Changes to a minibinder against HpxZ

The target was the bacterial oxalurate catabolism protein HpxZ.

Target sequence: MIAPGDIDAPEVLAELAAIFRDYERALMDNDVAALNRYFWADARVTRYGIADRQWGIDELVAYRAATPAPNFTRSLHHLRLHAFGPDLAVAQVEFLRSDTPLRGFQTQTWARLPEGWRIVAAHVSMIAFEDKA

Starting binder sequence: SKLMTDEEIEESIKEIVENAKGVLDEEDVKEIEKVLRQAAATGDKRFTQLVLKIFADAIKDGDANQALVLLDFFGQVVAPTLAKQ

Co-folded model of the target and the binder:
């Protein structure tokens, strides 16, 4: 059972923020090796994409190898990181791309495994949405 | 791991703030300094040095969007962190 005092430990949040920033770099640089390393090397990992789906690390590796580098820029907004104990976290962010008026919504579940923090589940969507004040 | 001294933390804050002036406007630079000093005020040196490194890297890279995203996020974190003490 996770106690309230073990939620959002500041050191865990700071560590995750650094990893999240490097994930964004890796994504925009199309650093395939780093992107593959950030995902859980297991048949149970999932990614539900804007227009596709990967089940298992082999499909993720194939997806990254086949995906061209971004030909757009993006800005991040409303970063939300929450840690439940030292080893489980959810990262959410909104993004805008230079090539579409749609707003992106990204959720990742991270687990601290023996090899380090890894994404165990990911979901991203883009919809017509205006950020209301 | 090696923890920063109070003097190293102060020097790091000053360096980050000075470098931020080349990346962000004056109002945002003031807000970053506030967040960095609030992190230091928690007394949690490991948390503080992680926050200092994240901002230093974003500012060194000239990444204004990342610096502002981190500012918004850590601004919320340091307020509850102070309340936990």
């Amino acid at each position: 059972m996770i106690a309230p005092g073990d939620i959002d430990a500041p050191e865990v949040l700071a560590e995750l923020a650094a990893i999240f920033r490097d994930y964004e770099r890796a994504l925009m640089d199309n650093d395939v090796a780093a992107l593959n390393r950030y995902f859980w090397a297991d048949a149970r990992v999932t990614r539900y994409g804007i227009a596709d789906r990967q089940w298992g690390i082999d499909e993720l590796v194939a997806y990254r190898a086949a995906t061209p580098a971004p030909n757009f820029t993006r800005s991040l907004h409303h970063l939300r990181l929450h840690a439940f104990g030292p080893d489980l976290a959810v990262a959410q962010v909104e993004f805008l791309r230079s090539d579409t008026p749609l707003r992106g919504f990204q959720t990742q579940t991270w687990a601290r495994l023996p090899e380090g923090w890894r994404i165990v589940a990911a979901h991203v969507s883009m919809i017509a949405f205006e950020d209301k004040a | 791991s090696k923890l920063m001294t109070d003097e190293e933390i102060e020097e790091s804050i000053k360096e980050i703030v000075e470098n931020a002036k080349g990346v962000l406007d004056e109002e945002d630079v003031k807000e970053i300094e506030k967040v960095l000093r609030q992190a230091a005020a928690t007394g949690d040196k490991r948390f503080t040095q992680l926050v200092l490194k994240i901002f230093a890297d974003a500012i060194k890279d000239g990444d204004a969007n990342q610096a502002l995203v981190l500012l918004d996020f850590f601004g919320q974190v340091v307020a509850p962190t102070l309340a936990k003490q």

All structures and binding effects described here were predicted by computation, and none was measured.

The first round made the change F47L in helix 3 of the binder, where the phenylalanine lay against target P10, E11 and A14. Relative to the starting design, which served as the reference, F47L made a much poorer predicted binder. The leucine kept only the contact with target P10, probably because it could not span as much of the helical surface as a broad ring.

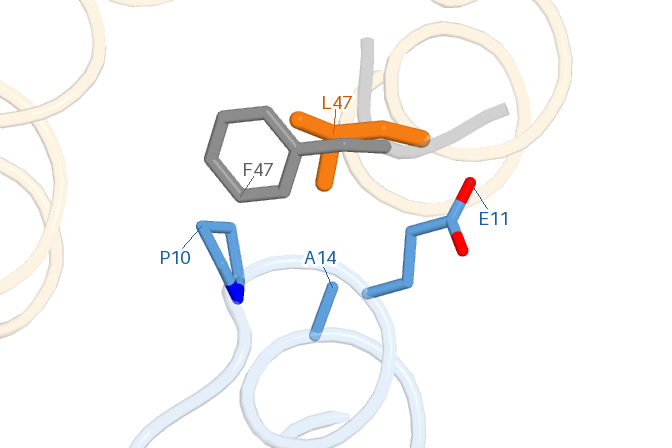
F47L beside target P10, E11 and A14, with the old side chain in gray, the new one in orange and target residues in blue. Dashes in these pictures mark polar contacts in a single prediction; only those that persist from model to model count as bonds in the text.

The second round combined D61M/N65H/K84M. Binder D61 formed a salt bridge with target R21, binder N65 touched target S75 and hydrogen-bonded to the backbone of target L76, and binder K84 had no consistent partner. The changes left the modelled hold on the target far looser than that of the reference. The variant could not be placed reliably. Giving up a charge pair and a backbone hydrogen bond may have been costly, but the effects could not be separated.

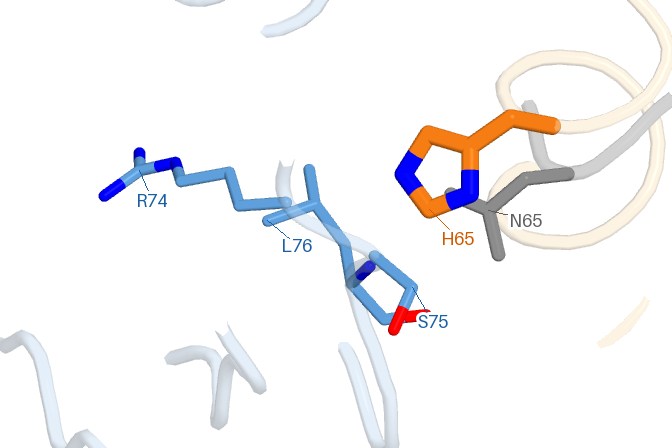
N65H with target R74, S75 and L76.

Round three tested I54A/D57E/L70F. In the binder, I54 covered target A14, A17 and A18, D57 grazed target R21, and L70 lay at the edge of target A17 and R21. The computed outcome against the reference was negative for binding. The alanine fell out of contact, the glutamate stayed peripheral, and the phenylalanine settled against target A17 and R21. Binder F73 also reached target A17, while binder V77 lost target L13. The packing had shifted, and no single change could be blamed.

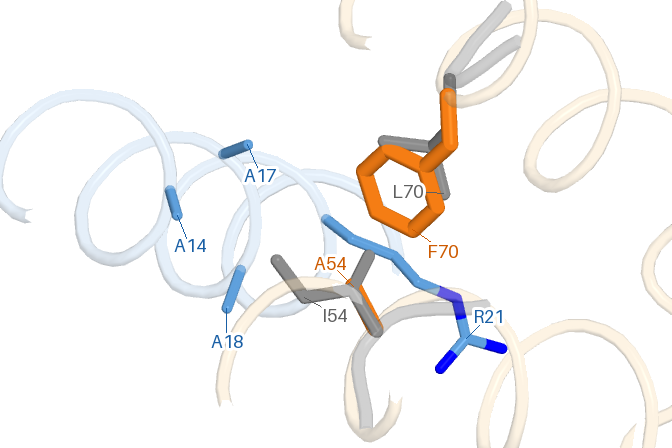
I54A and L70F with target A14, A17, A18 and R21.

Round four introduced F73Y in binder helix 4, where the ring met a hydrophobic patch formed by target L13, L79 and L81. The binder bearing F73Y was expected to engage the target much less tightly than the reference. The tyrosine kept target L79 and L81 and hydrogen-bonded to the backbone of the latter, but it left target L13, and binder V69 lost target L79. The new bond apparently did not repay the disturbed nonpolar packing.

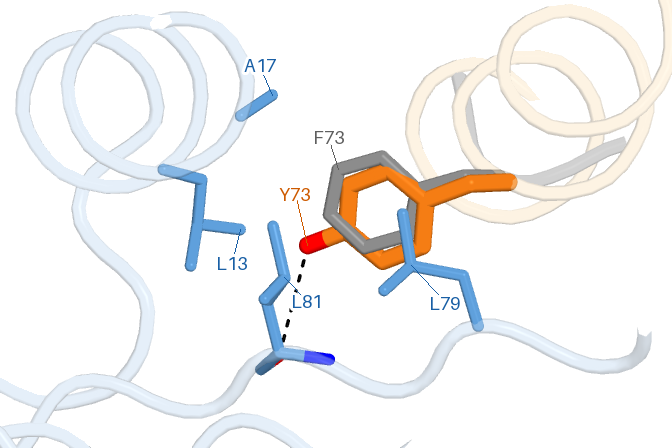
F73Y with target L13, A17, L79 and L81.

Round five made the neighboring change F74Y, at a binder ring that rested on target A14 and A17. According to the prediction, this variant bound far worse than the reference. No dependable pose emerged. A surface of alanine methyl groups offers a hydroxyl little to bond with, so the cost of burying that group is a plausible explanation.

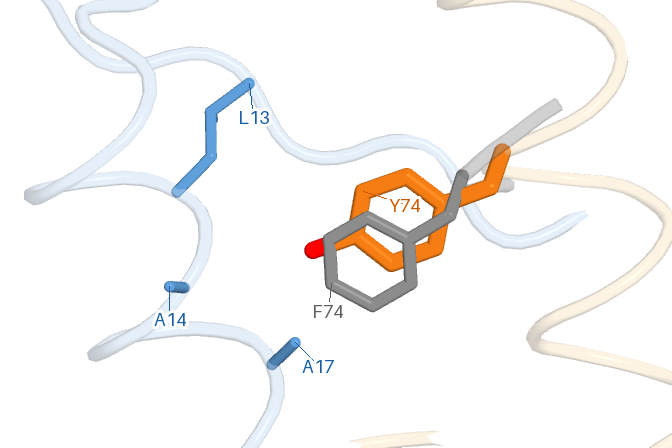
F74Y with target L13, A14 and A17.

Round six joined Q66M/L70R/F73L in helix 4. Binder Q66 lay against target R21, binder L70 was just within reach of target A17 and R21, and binder F73 occupied the leucine patch. Relative to the reference, the set produced a much poorer predicted binder. Its position on the target was uncertain. An arginine near target R21 could have been repelled, and a leucine could have underfilled the patch, but this round isolated neither.

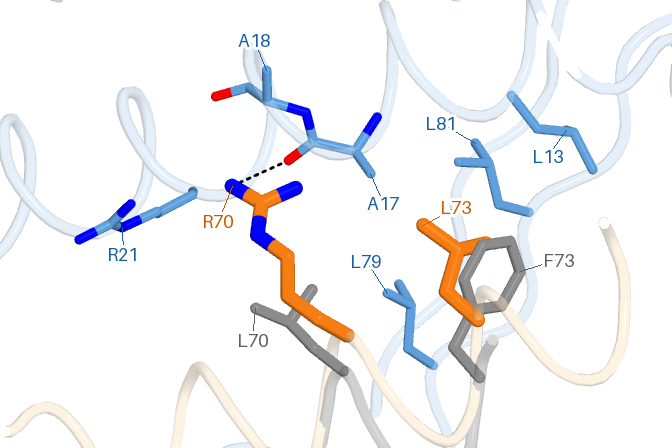
F73L and L70R with target L13, A17, A18, R21, L79 and L81.

Round seven took F73L alone, replacing the ring that touched target L13, L79 and L81. It left the computed hold far looser than in the reference. The leucine reached only target L81, and binder V77 moved from target L13 to P10. This change was thus enough for a large predicted loss without its earlier companions. As with tyrosine, contact with target L13 was gone, suggesting that the site needed the shape of phenylalanine as well as its nonpolar character.

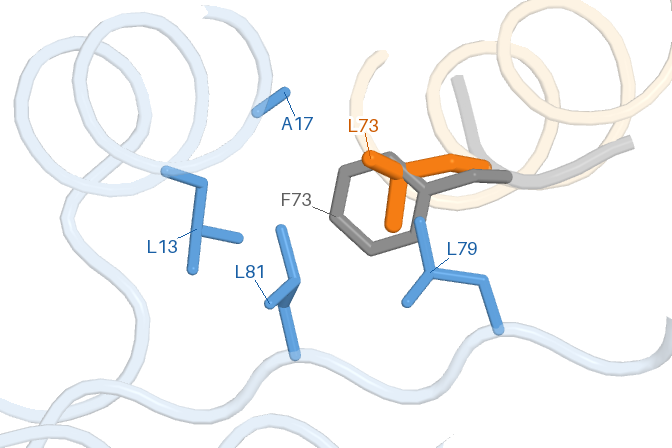
F73L with target L13, A17, L79 and L81.

Round eight made D44R in the binder loop before helix 3. The aspartate sat against target E11, bringing like charges together. Computed against the reference, the outcome was strongly positive for binding. The arginine formed a salt bridge with target E11 and lay against target P10, so a repulsion had probably become an attraction, with some added packing. D44R was carried forward as the new reference, in which binder R46 paired with target E15 instead of E11.

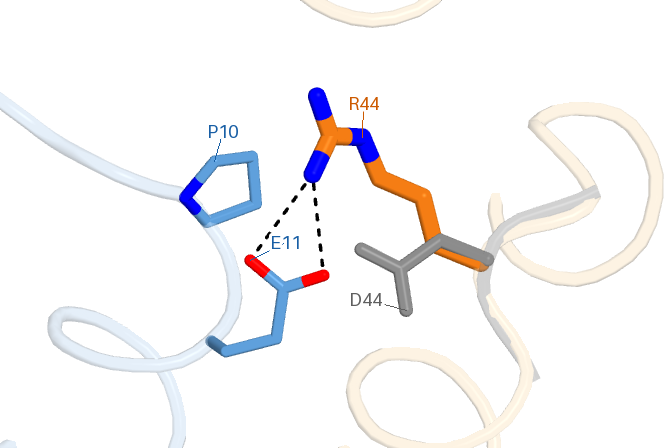
D44R with target P10 and E11.

Round nine combined R46Y/F47M/F73M. Binder R46 held the salt bridge to target E15, binder F47 covered target P10, E11 and A14, and binder F73 spanned target L13, L79 and L81. In the model, this binder engaged the target much less tightly than the reference. The tyrosine touched target E11 and E15, with a hydrogen bond to E15 in place of the salt bridge. The methionine at 47 missed target A14, and that at 73 missed target L13. Both gaps echoed earlier losses, although the share of each change was unknown.

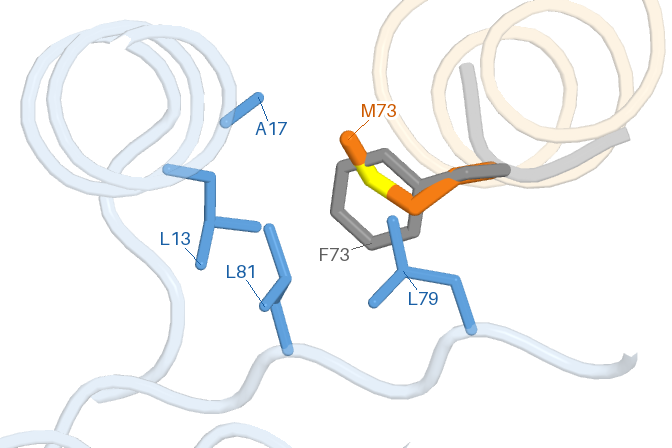
F73M with target L13, A17, L79 and L81.

Round ten tested R44H/D57S/V69I. Binder R44 touched target P10 and paired with E11, binder D57 skirted target R21, and binder V69 met target L76 and L79. The variant was predicted to bind worse than the reference. The histidine only brushed target E11, and the isoleucine kept target L76 but not L79. The serine hydrogen-bonded to target R21 through both backbone and side chain, while binder A58 lost contact with that arginine. The new bonds apparently did not offset the lost salt bridge and packing.

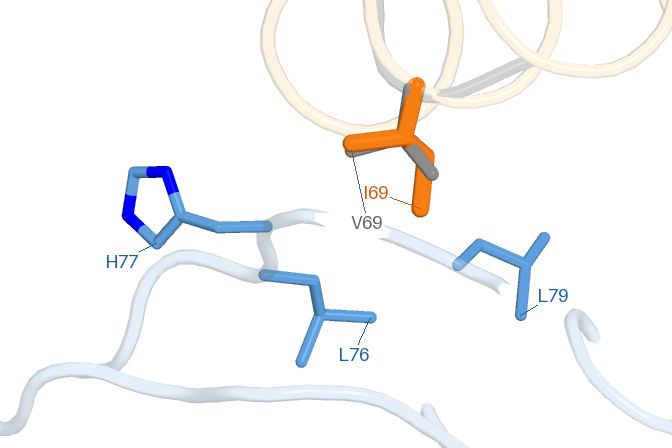
V69I with target L76, H77 and L79.

Round eleven made Q66W, where the binder glutamine touched target R21. Relative to the reference, it gave a roughly equivalent predicted binder and was not kept. The tryptophan spread over target F20, R21, L76 and L79, but binder I54 lost target A17 and binder A58 lost target R21. What the large ring gained may have been cancelled by these losses along helix 3.

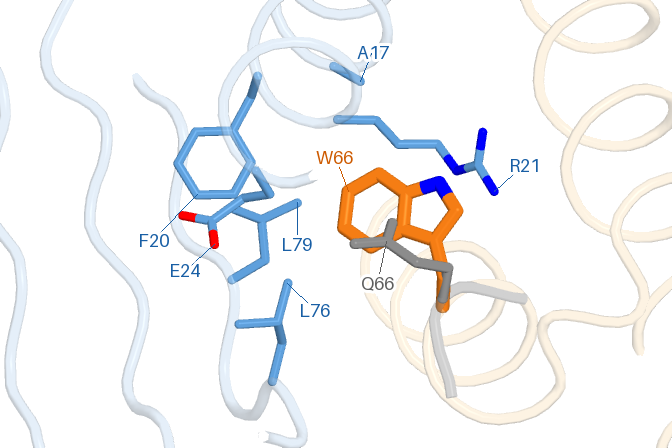
Q66W with target A17, F20, R21, E24, L76 and L79.

Round twelve grouped L50H/N65L/L70A. Binder L50 rested on target A14, binder N65 touched target S75 and bonded to the L76 backbone, and binder L70 had marginal contact with target A17 and R21. The changes left the predicted hold far looser than that of the reference. The model settled on no trustworthy arrangement. Leucine cannot make the asparagine's hydrogen bond, and histidine is a polar partner for an alanine, but either explanation remained conjecture.

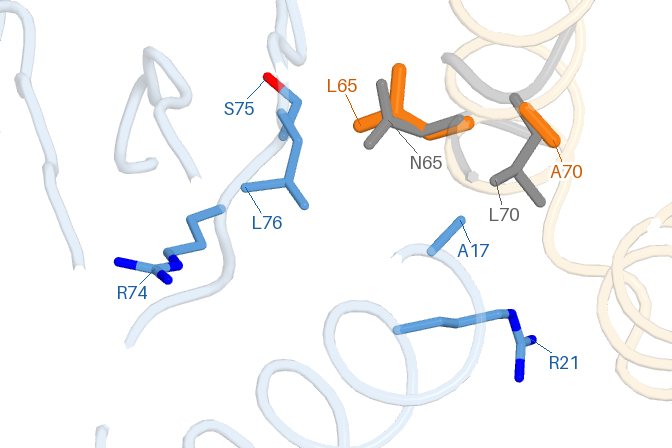
N65L and L70A with target A17, R21, R74, S75 and L76, the variant overlaid on the pose of the earlier design.

Round thirteen made D72E at a helix 4 position with no lasting contact to the target. The computed outcome against the reference was essentially flat, and the change was dropped. The longer glutamate reached target H78 and hydrogen-bonded to its side chain and backbone. Such bonds at the rim of an interface compete with water, which may be why they added so little.

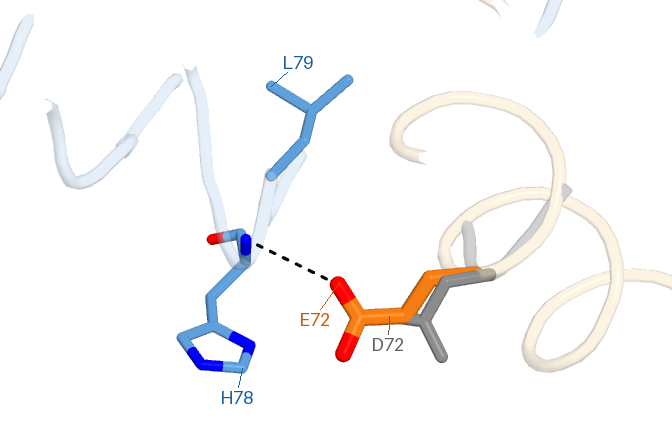
D72E with target H78 and L79.

Round fourteen tested Q66W/A67L/P80N. Binder Q66 lay against target R21, while binder A67 and P80 stood clear of the target. The binder bearing these changes was predicted to engage the target more tightly than the reference, and it became the new reference. The tryptophan made the same contacts as in round eleven, with the same losses along helix 3, and binder V77 gained target P10. Neither the leucine nor the asparagine made regular contact. Since Q66W alone had been neutral, one or both of its companions seemed to matter, perhaps by adjusting helix 4, though the contacts did not establish how.

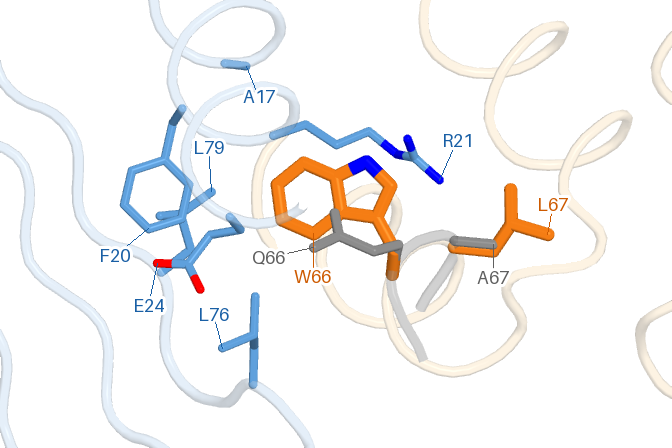
Q66W and A67L with target A17, F20, R21, E24, L76 and L79.

Round fifteen made V77G, at a binder valine that now touched target P10 and L13. According to the prediction, the variant bound worse than the reference. Glycine kept neither contact, and binder R46 lost its salt bridge to target E15, although binder L50 gained target E11. Removing the side chain probably left a nonpolar gap, and glycine may also have loosened the helix.

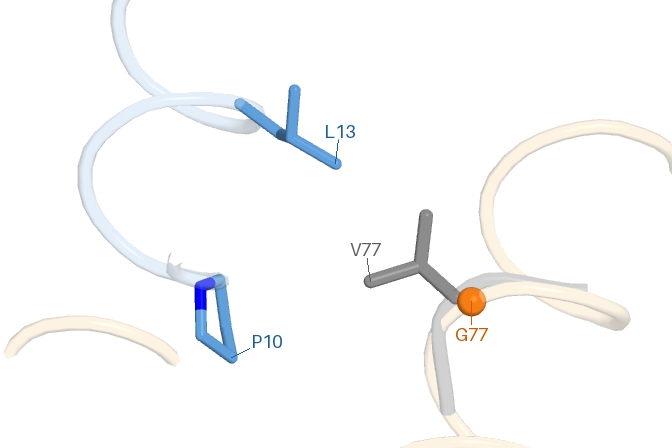
V77G with target P10 and L13.

Round sixteen made F47I, replacing the binder ring over target P10, E11 and A14. Relative to the reference, this yielded a much poorer predicted binder. The isoleucine kept target P10 and E11 but missed A14, as leucine and methionine had. Binder R44 also lost target P10, and binder R46 no longer paired with target E15. The ring seemed both to cover the surface and to help position the nearby arginines.

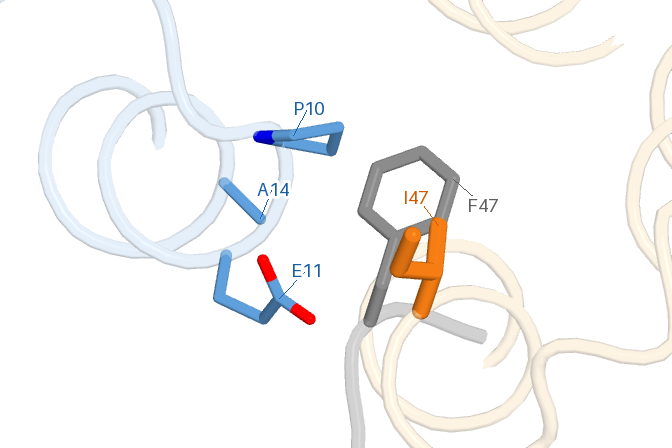
F47I with target P10, E11 and A14.

Round seventeen made D63E in the loop between binder helices 3 and 4, where the aspartate formed a salt bridge with target R21. It left the modelled hold about as it was in the reference and was not adopted. The glutamate paired with target R21 and R25, while binder D61 lost its bridge to R21. The charge pairing appeared to have been redistributed without net benefit.

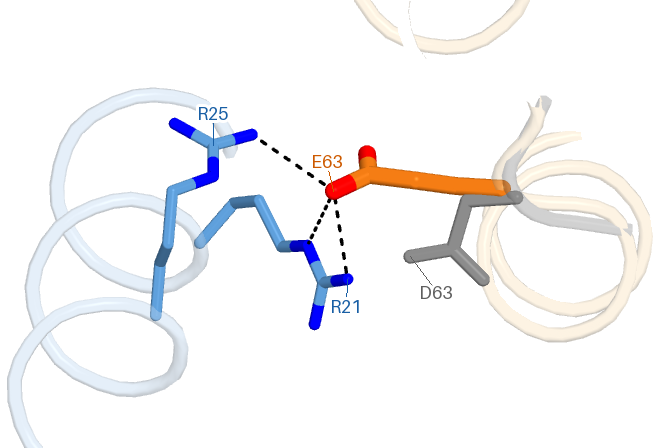
D63E with target R21 and R25.

Round eighteen tested I54A alone, at a binder isoleucine that by then touched target A14 and A18. The computed outcome against the reference was about flat, and the reference stood. The alanine was out of contact, and binder R46 gained a contact with target E11. The isoleucine apparently contributed little here. This did not settle its role in round three, when it had also touched target A17 and the tryptophan was absent.

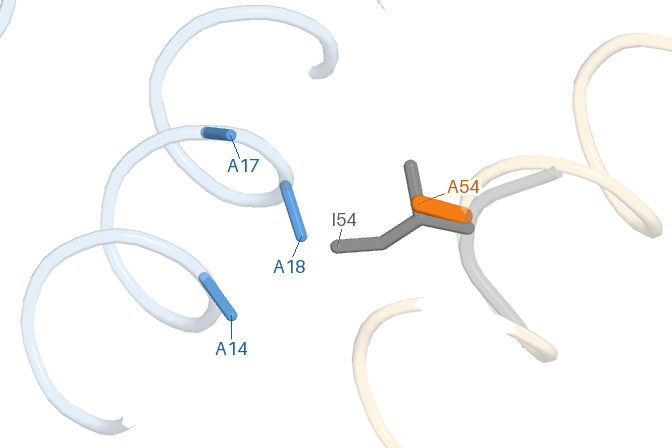
I54A with target A14, A17 and A18.

The best design overall came from round fourteen and carried D44R/Q66W/A67L/P80N. It was predicted to bind far better than the starting design, with a confidently modelled interface.

Final binder sequence: SKLMTDEEIEESIKEIVENAKGVLDEEDVKEIEKVLRQAAATGRKRFTQLVLKIFADAIKDGDANWLLVLLDFFGQVVANTLAKQ

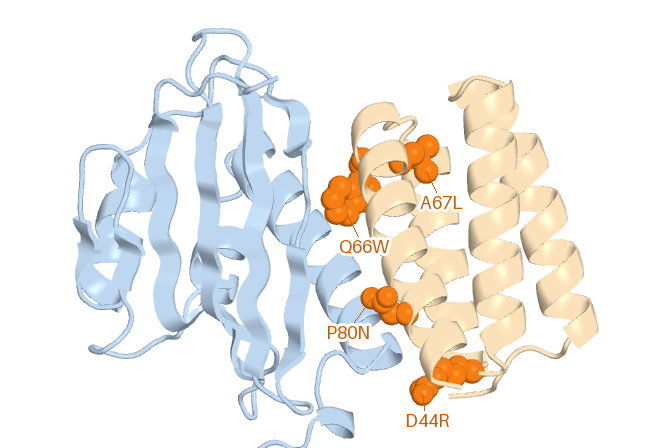
The whole final complex, with the target in pale blue, the binder in pale orange and the side chains that differ from the start as orange spheres.

Taken together, the predictions favored a nonpolar center with matched charges on either side. Phenylalanine was preferred at binder 47 over target P10, E11 and A14, at 73 in the patch of target L13, L79 and L81, and at 74 over target A14 and A17. Binder V77 supported this center, and L50 and V69 bordered it, though these two were changed only in combinations. Arginine at binder 44 was strongly favored opposite target E11, with binder R46 facing target E15. On the other side, the best design kept acidic residues at 61 and 63 for target R21 and asparagine at 65 for the target L76 backbone, with only 63 varied alone. Tryptophan at 66 was part of a predicted gain only alongside A67L/P80N, while position 54 tolerated alanine in that setting.

The predictions argued against an aspartate facing target E11, aliphatic replacements at 47 or 73, tyrosine at 73 or 74, and glycine at 77. They gave little reward to extra polar contacts at the rim, and none to a hydrogen bond gained at the expense of central packing.